The target is a Mrr domain-containing type IV restriction endonuclease from Methanohalobium evestigatum, possibly just one domain of the protein. Its binding site is a largely helical surface bordered by loops.

Target sequence: MNITHQNFESMLWKELLQEVENYYKNRGYHVQRIPGIDTGADLLATLEGVEKVSIKICSREFASVSTVHEVSSAKIYYRCDRAEIINTEPFSKEVELLADVIDVKLINRNELGNIVEKY

The starting minibinder, 90 residues long: NEEEEKEEKKRREKTKLKILGNMYLVLLILVKKGVKLPKEVIDELEKYYKKKDEKIKKEIEEEGFSKEAKAMVEFYEKEIKKSFEELRKQ

The binder's first helix lies along target residues His69 to Tyr77 and reaches the hydrophobic patch of Leu98, Val101 and Ile102. A loop leads into its second helix, which faces target Val65, Ser66 and Glu70. All structures and binding effects here come from computation, and none is measured. Each trial is compared with the parent, the best design up to that point.

Trial 1 combines p.Leu30Arg, in the first helix, with p.Val35Ile, in the loop. Leu30 sits against target Leu98, Val101 and Ile102, and Val35 against Val101. Computed binding goes down sharply. The variant has no reliable placement, and either a long cation or added loop bulk could disturb the patch.

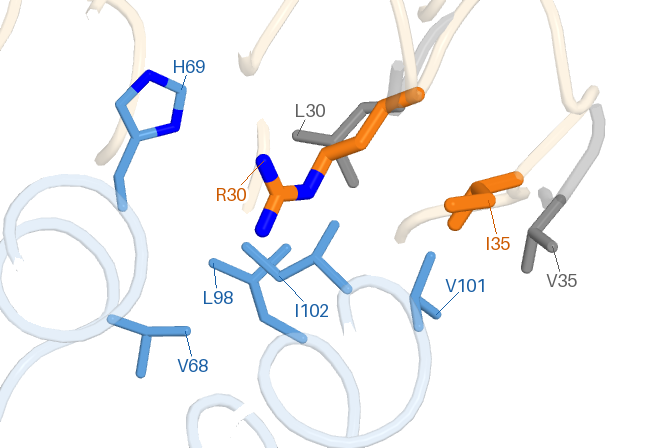
p.Leu30Arg and p.Val35Ile overlaid on the parent's pose, with old side chains gray, new ones orange, and target residues, including Leu98, Val101 and Ile102, blue. Each close-up shows one of several predicted models, with close polar atoms joined by dashes; the discussion ignores those that don't recur across predictions.

Trial 2 shortens two first-helix leucines with p.Leu25Val and p.Leu30Ala. They cover target Ile76 and the hydrophobic patch, respectively. The variant is expected to be a much weaker binder. Val25 still meets Ile76, but Ala30 only grazes Val101 and Ile102, and binder Met23 loses a backbone hydrogen bond to target Ser73. Uncovering the patch is a plausible cause, though the mutations are not separated.

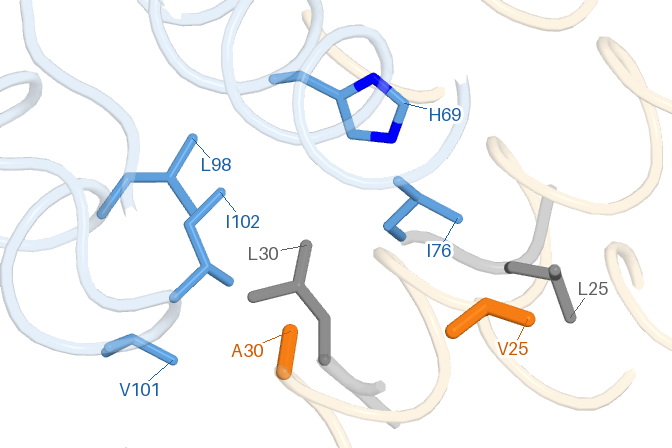
p.Leu25Val and p.Leu30Ala with target Ile76, Leu98, Val101 and Ile102.

In trial 3, p.Met23His accompanies p.Val41Tyr. Met23 has backbone hydrogen bonds with target His69 and Ser73, while Val41, in the second helix, contacts target Val65 and Glu94. Predicted binding is greatly reduced. With no dependable pose to inspect, crowding by either new ring remains a guess.

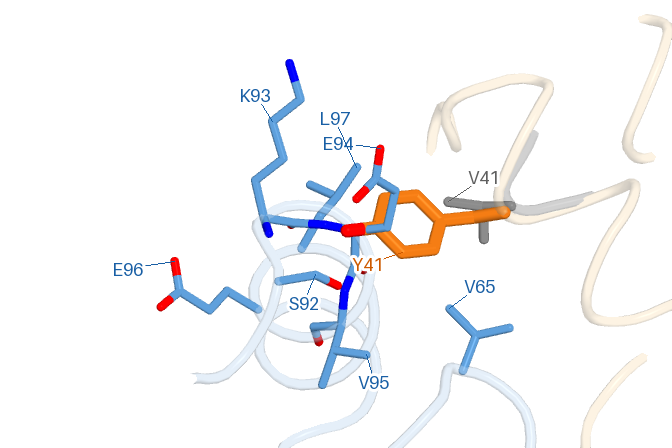
p.Val41Tyr overlaid on the parent's pose near target Val65 and Glu94.

Trial 4, p.Leu45Trp, replaces a second-helix leucine that rests on target Val65 and His69. The mutation is predicted to weaken binding severely. The complex cannot be modelled with confidence, perhaps because an indole is too large for the space between the two proteins.

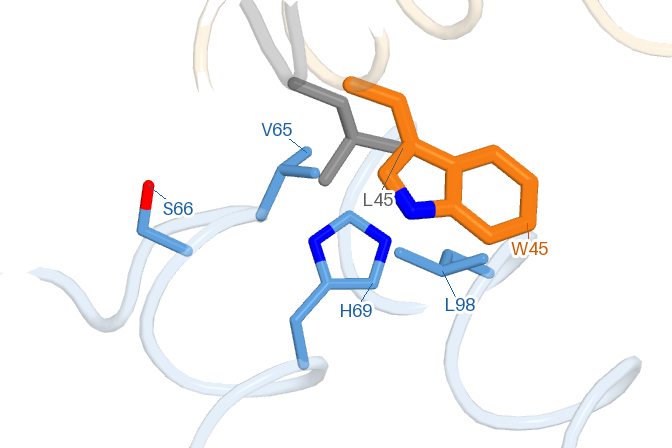
p.Leu45Trp with target Val65, Ser66, His69 and Leu98.

Trial 5 pairs p.Leu27Arg with p.Tyr49Phe. From opposite helices, Leu27 brushes target His69, and Tyr49 both leans on it and hydrogen-bonds to it. The pair is expected to hurt badly. No convincing pose emerges. Phenylalanine lacks the hydrogen-bonding hydroxyl, and arginine brings charge near the histidine, so either could be responsible.

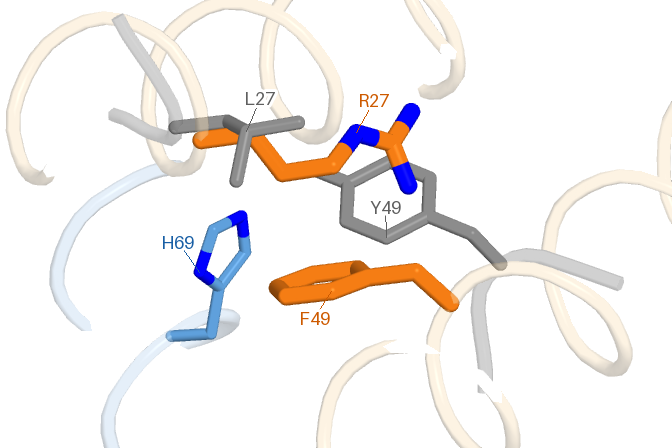
p.Leu27Arg and p.Tyr49Phe overlaid on the parent's pose beside target His69.

Trial 6 introduces p.Leu30His alone, where the leucine covers target Leu98, Val101 and Ile102. Computed binding goes down steeply. His30 reaches all three, but binder Met23 loses both backbone hydrogen bonds and binder Ile19 leaves target Tyr77. The rigid ring may shift the first helix out of its seat.

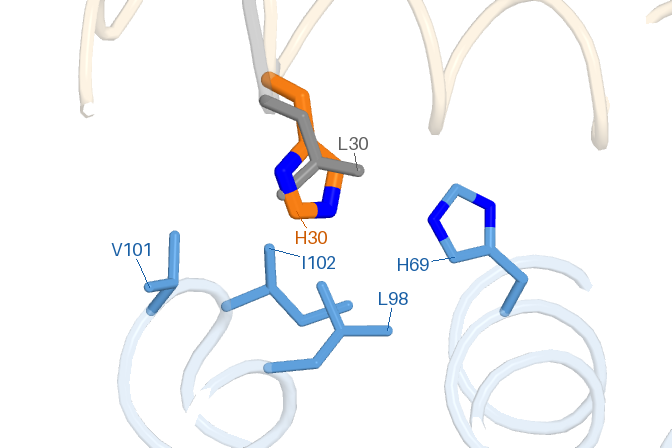
p.Leu30His with target His69, Leu98, Val101 and Ile102.

Trial 7 changes first-helix neighbours with p.Asn22Trp and p.Met23Leu. Asn22 lies against target Ile76, and Met23 bonds through the backbone with target His69 and Ser73. A much weaker binder is expected. Its placement is uncertain. Tryptophan may be too bulky here, although the branched leucine could also contribute.

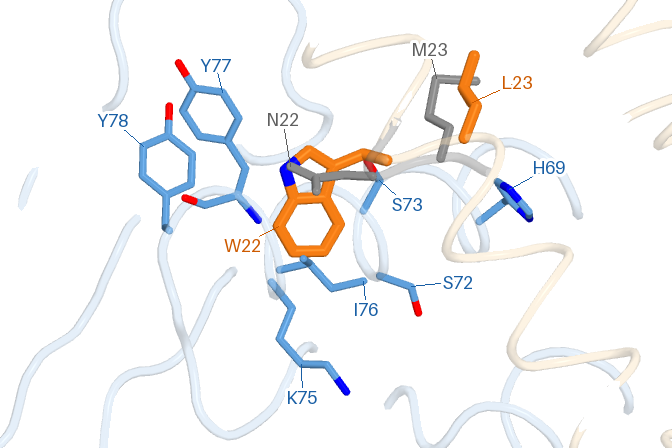
p.Asn22Trp and p.Met23Leu overlaid on the parent's pose near target Ser73, Ile76 and Tyr77.

Trial 8 is p.Leu27Ala, at a residue with only a glancing contact to target His69. Predicted binding is heavily reduced. No trustworthy pose remains, which so small a contact does not explain. Leu27 may support the binder's own fold or its neighbouring side chains.

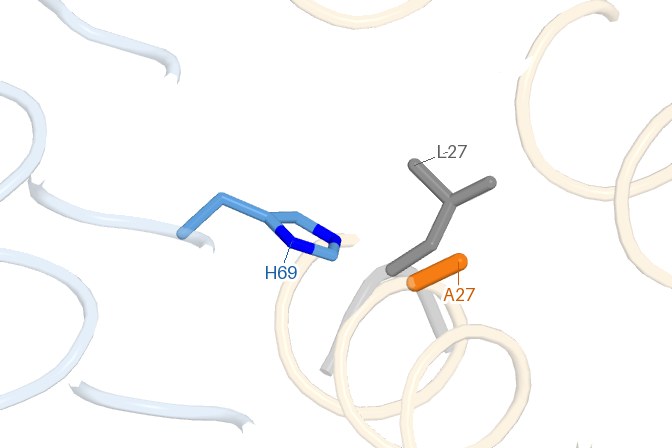
p.Leu27Ala beside target His69.

Trial 9, p.Thr15Ile, alters a first-helix threonine that just reaches target Tyr77. Predicted binding is essentially unchanged, and the parent stays. Ile15 makes the same marginal contact, so its extra hydrophobic surface probably goes unused.

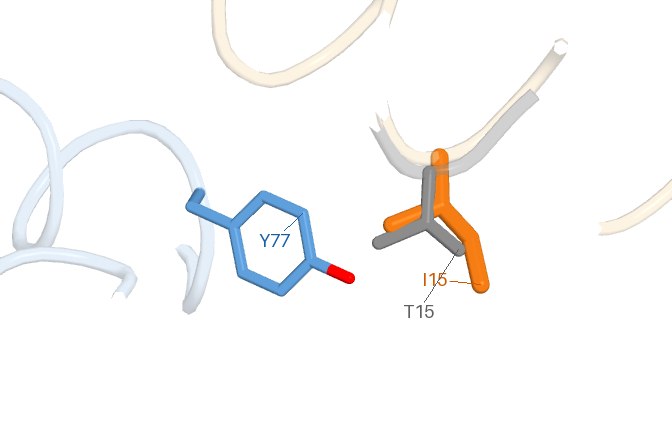
p.Thr15Ile beside target Tyr77.

Trial 10 reverses a charge in the second helix with p.Glu44Lys. The glutamate lies against target Val65. This is predicted to weaken binding greatly. The variant has no well-defined pose, and since Glu44 makes no salt bridge with the target, its contacts leave the loss unexplained.

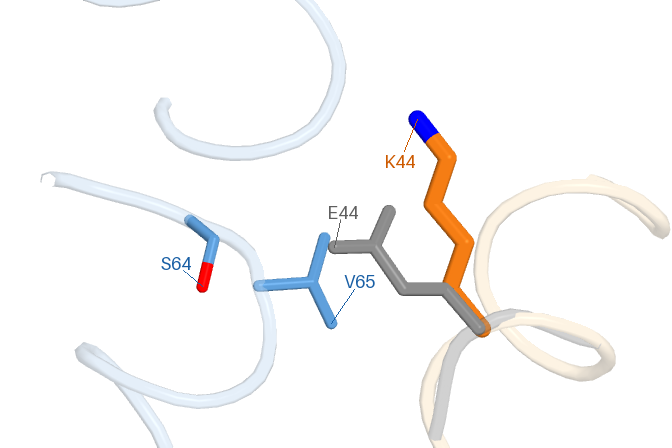
p.Glu44Lys with target Ser64 and Val65.

Trial 11, p.Leu45Tyr, returns to the leucine on target Val65 and His69. Computed binding goes down a long way. As with tryptophan, the binder cannot be placed reliably, suggesting that this spot accommodates an aliphatic side chain better than a large aromatic one.

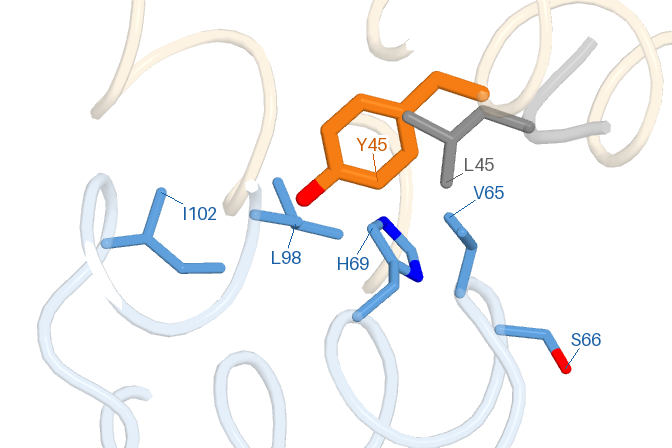
p.Leu45Tyr with target Val65, His69 and Leu98.

Trial 12, p.Val35Leu, lengthens the loop residue that contacts target Val101. The mutation is expected to hurt considerably. Leu35 keeps that contact and binder Asn22 gains one with target Tyr77, but binder Leu30 comes away from Val101. The longer side chain may disturb how the helix end and loop sit on the patch.

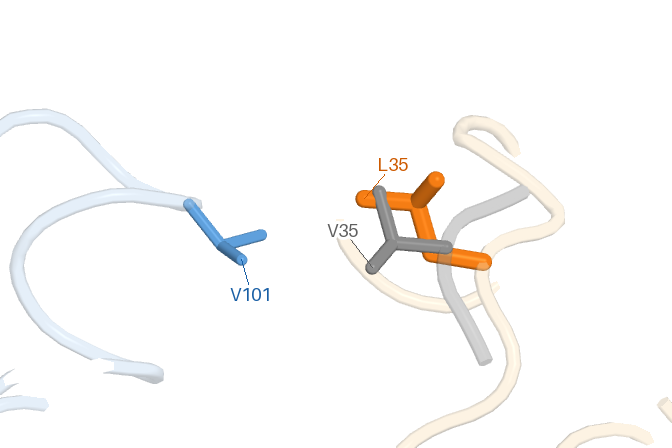
p.Val35Leu beside target Val101.

Trial 13 makes p.Met23Arg, where the methionine's hydrogen bonds with target His69 and Ser73 involve the backbone. Predicted binding is improved, and this variant becomes the parent. Arg23 keeps both bonds and adds one to the backbone of target Asp38, while binder Lys52 gains a salt bridge with target Glu70. Arginine's reach and positive charge probably suit this acidic loop.

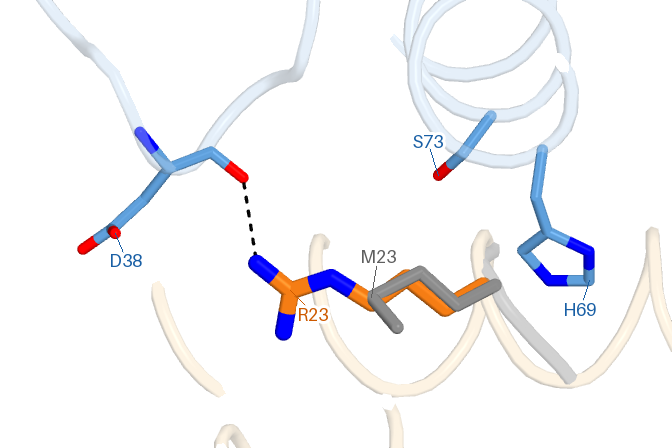
p.Met23Arg with target Asp38, His69 and Ser73.

Trial 14 combines p.Leu25Gln and p.Tyr48Phe. Leu25 rests on target Ile76, while Tyr48, in the second helix, lies on target Ser66 and Glu70 and hydrogen-bonds to the latter. Computed binding goes up, and both mutations are carried forward. Gln25 only skims Ile76, and Phe48 retains the packing without the hydrogen bond. That bond appears dispensable, but the contacts do not explain the gain, and neither mutation can be credited alone.

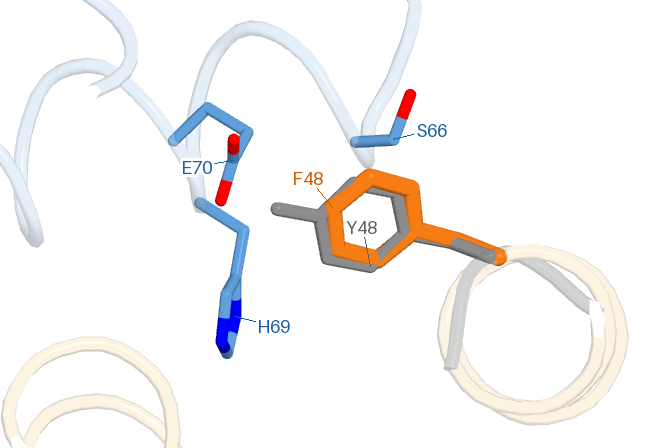
p.Tyr48Phe with target Ser66, His69 and Glu70.

Trial 15 is p.Leu30Glu. In this parent, Leu30 contacts target Leu98 and Ile102. Predicted binding stays about the same, so leucine is kept. Glu30 still meets both residues and also hydrogen-bonds to target His69, while binder Arg23 loses its backbone bond to that histidine. The flexible side chain seems to preserve packing while finding a partner for its charge, with gains and losses roughly cancelling.

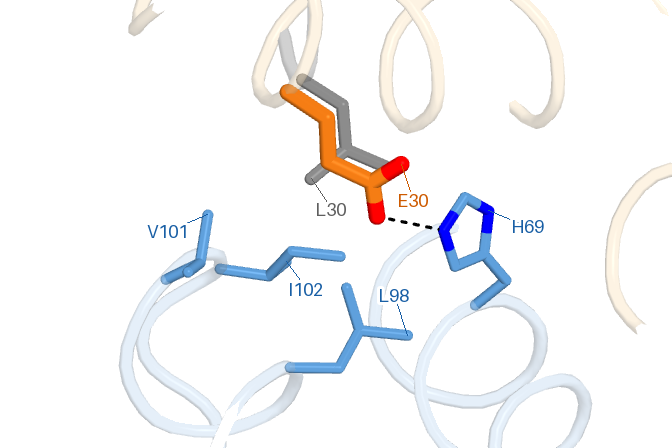
p.Leu30Glu with target His69, Leu98, Val101 and Ile102.

Trial 16, p.Glu44Ile, puts a hydrophobic residue where glutamate meets target Val65. The variant is expected to be a weaker binder. Ile44 contacts the same valine, so the packing offers no clear explanation. Together with the lysine result, this suggests that the negative charge matters, possibly within the binder itself.

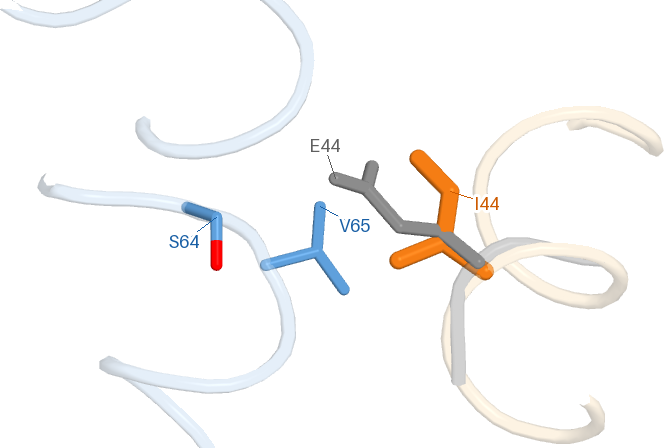
p.Glu44Ile with target Ser64 and Val65.

Trial 17, p.Val35Ala, trims the loop valine lying on target Val101. Computed binding hardly moves, and the parent is retained. Ala35 scarcely reaches Val101, and binder Lys33 trades its packing there for a salt bridge with target Asp103. Binder Leu37 also meets target Leu98. These adjustments may compensate, making less bulk easier to tolerate than more.

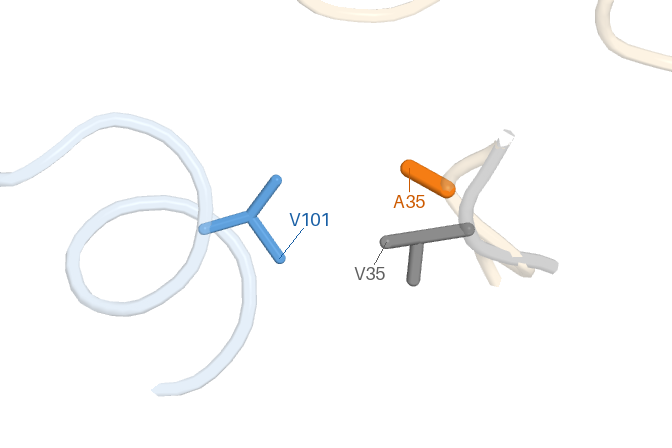
p.Val35Ala beside target Val101.

Trial 18 applies p.Asn22Ala to a residue that now contacts target Ile76 and Tyr77. It is predicted to strengthen binding and is kept. Ala22 holds both contacts, while binder Arg23 recovers a hydrogen bond to the backbone of target Asp38 and loses the one to Ser73. A small, helix-favoring methyl group probably fits these hydrophobic neighbours better than a polar amide.

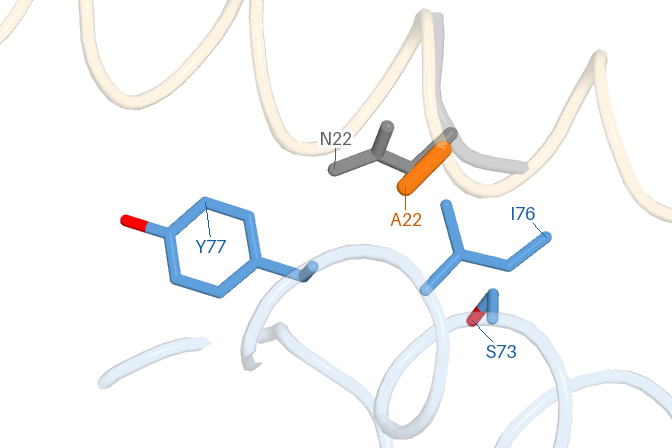
p.Asn22Ala with target Ser73, Ile76 and Tyr77.

The best design overall carries p.Asn22Ala, p.Met23Arg, p.Leu25Gln and p.Tyr48Phe. Its interface is modelled with confidence, and it is expected to be a much stronger binder than the starting design.

Final sequence: NEEEEKEEKKRREKTKLKILGARYQVLLILVKKGVKLPKEVIDELEKFYKKKDEKIKKEIEEEGFSKEAKAMVEFYEKEIKKSFEELRKQ

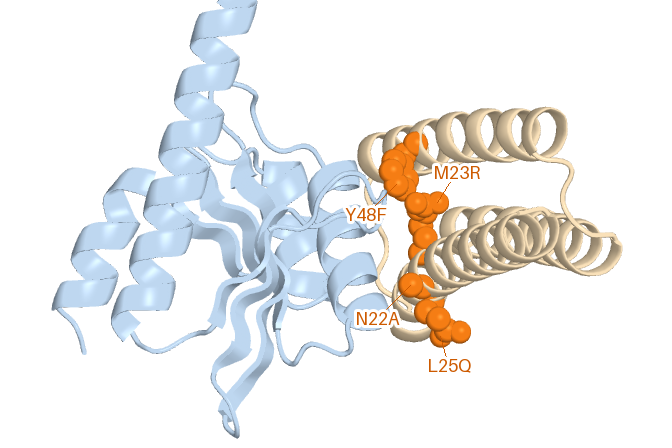
The final complex, with the target pale blue, the binder pale orange, and side chains that differ from the start as orange spheres.

For this target, the predictions favor a closely fitting pair of helices with positive charge facing its acidic residues. On the binder's first helix, that means a small residue at 22 against target Ile76 and Tyr77, and arginine at 23 reaching target Asp38. Leucine should stay at 27 despite its slight contact. Position 30 favors a side chain that covers target Leu98 and Ile102, with leucine or glutamate preferred to histidine. Position 35 in the loop does best with valine or alanine.

On the second helix, the predictions favor glutamate at 44 and leucine at 45 over target Val65, and accept phenylalanine at 48 alongside glutamine at 25. The final model also relies on binder Val26 and Tyr49 around target His69, and on binder Lys52 and Lys55 for salt bridges, though none is tested alone. The changes to avoid are large aromatics at 45, a longer side chain at 35, and lysine or isoleucine at 44.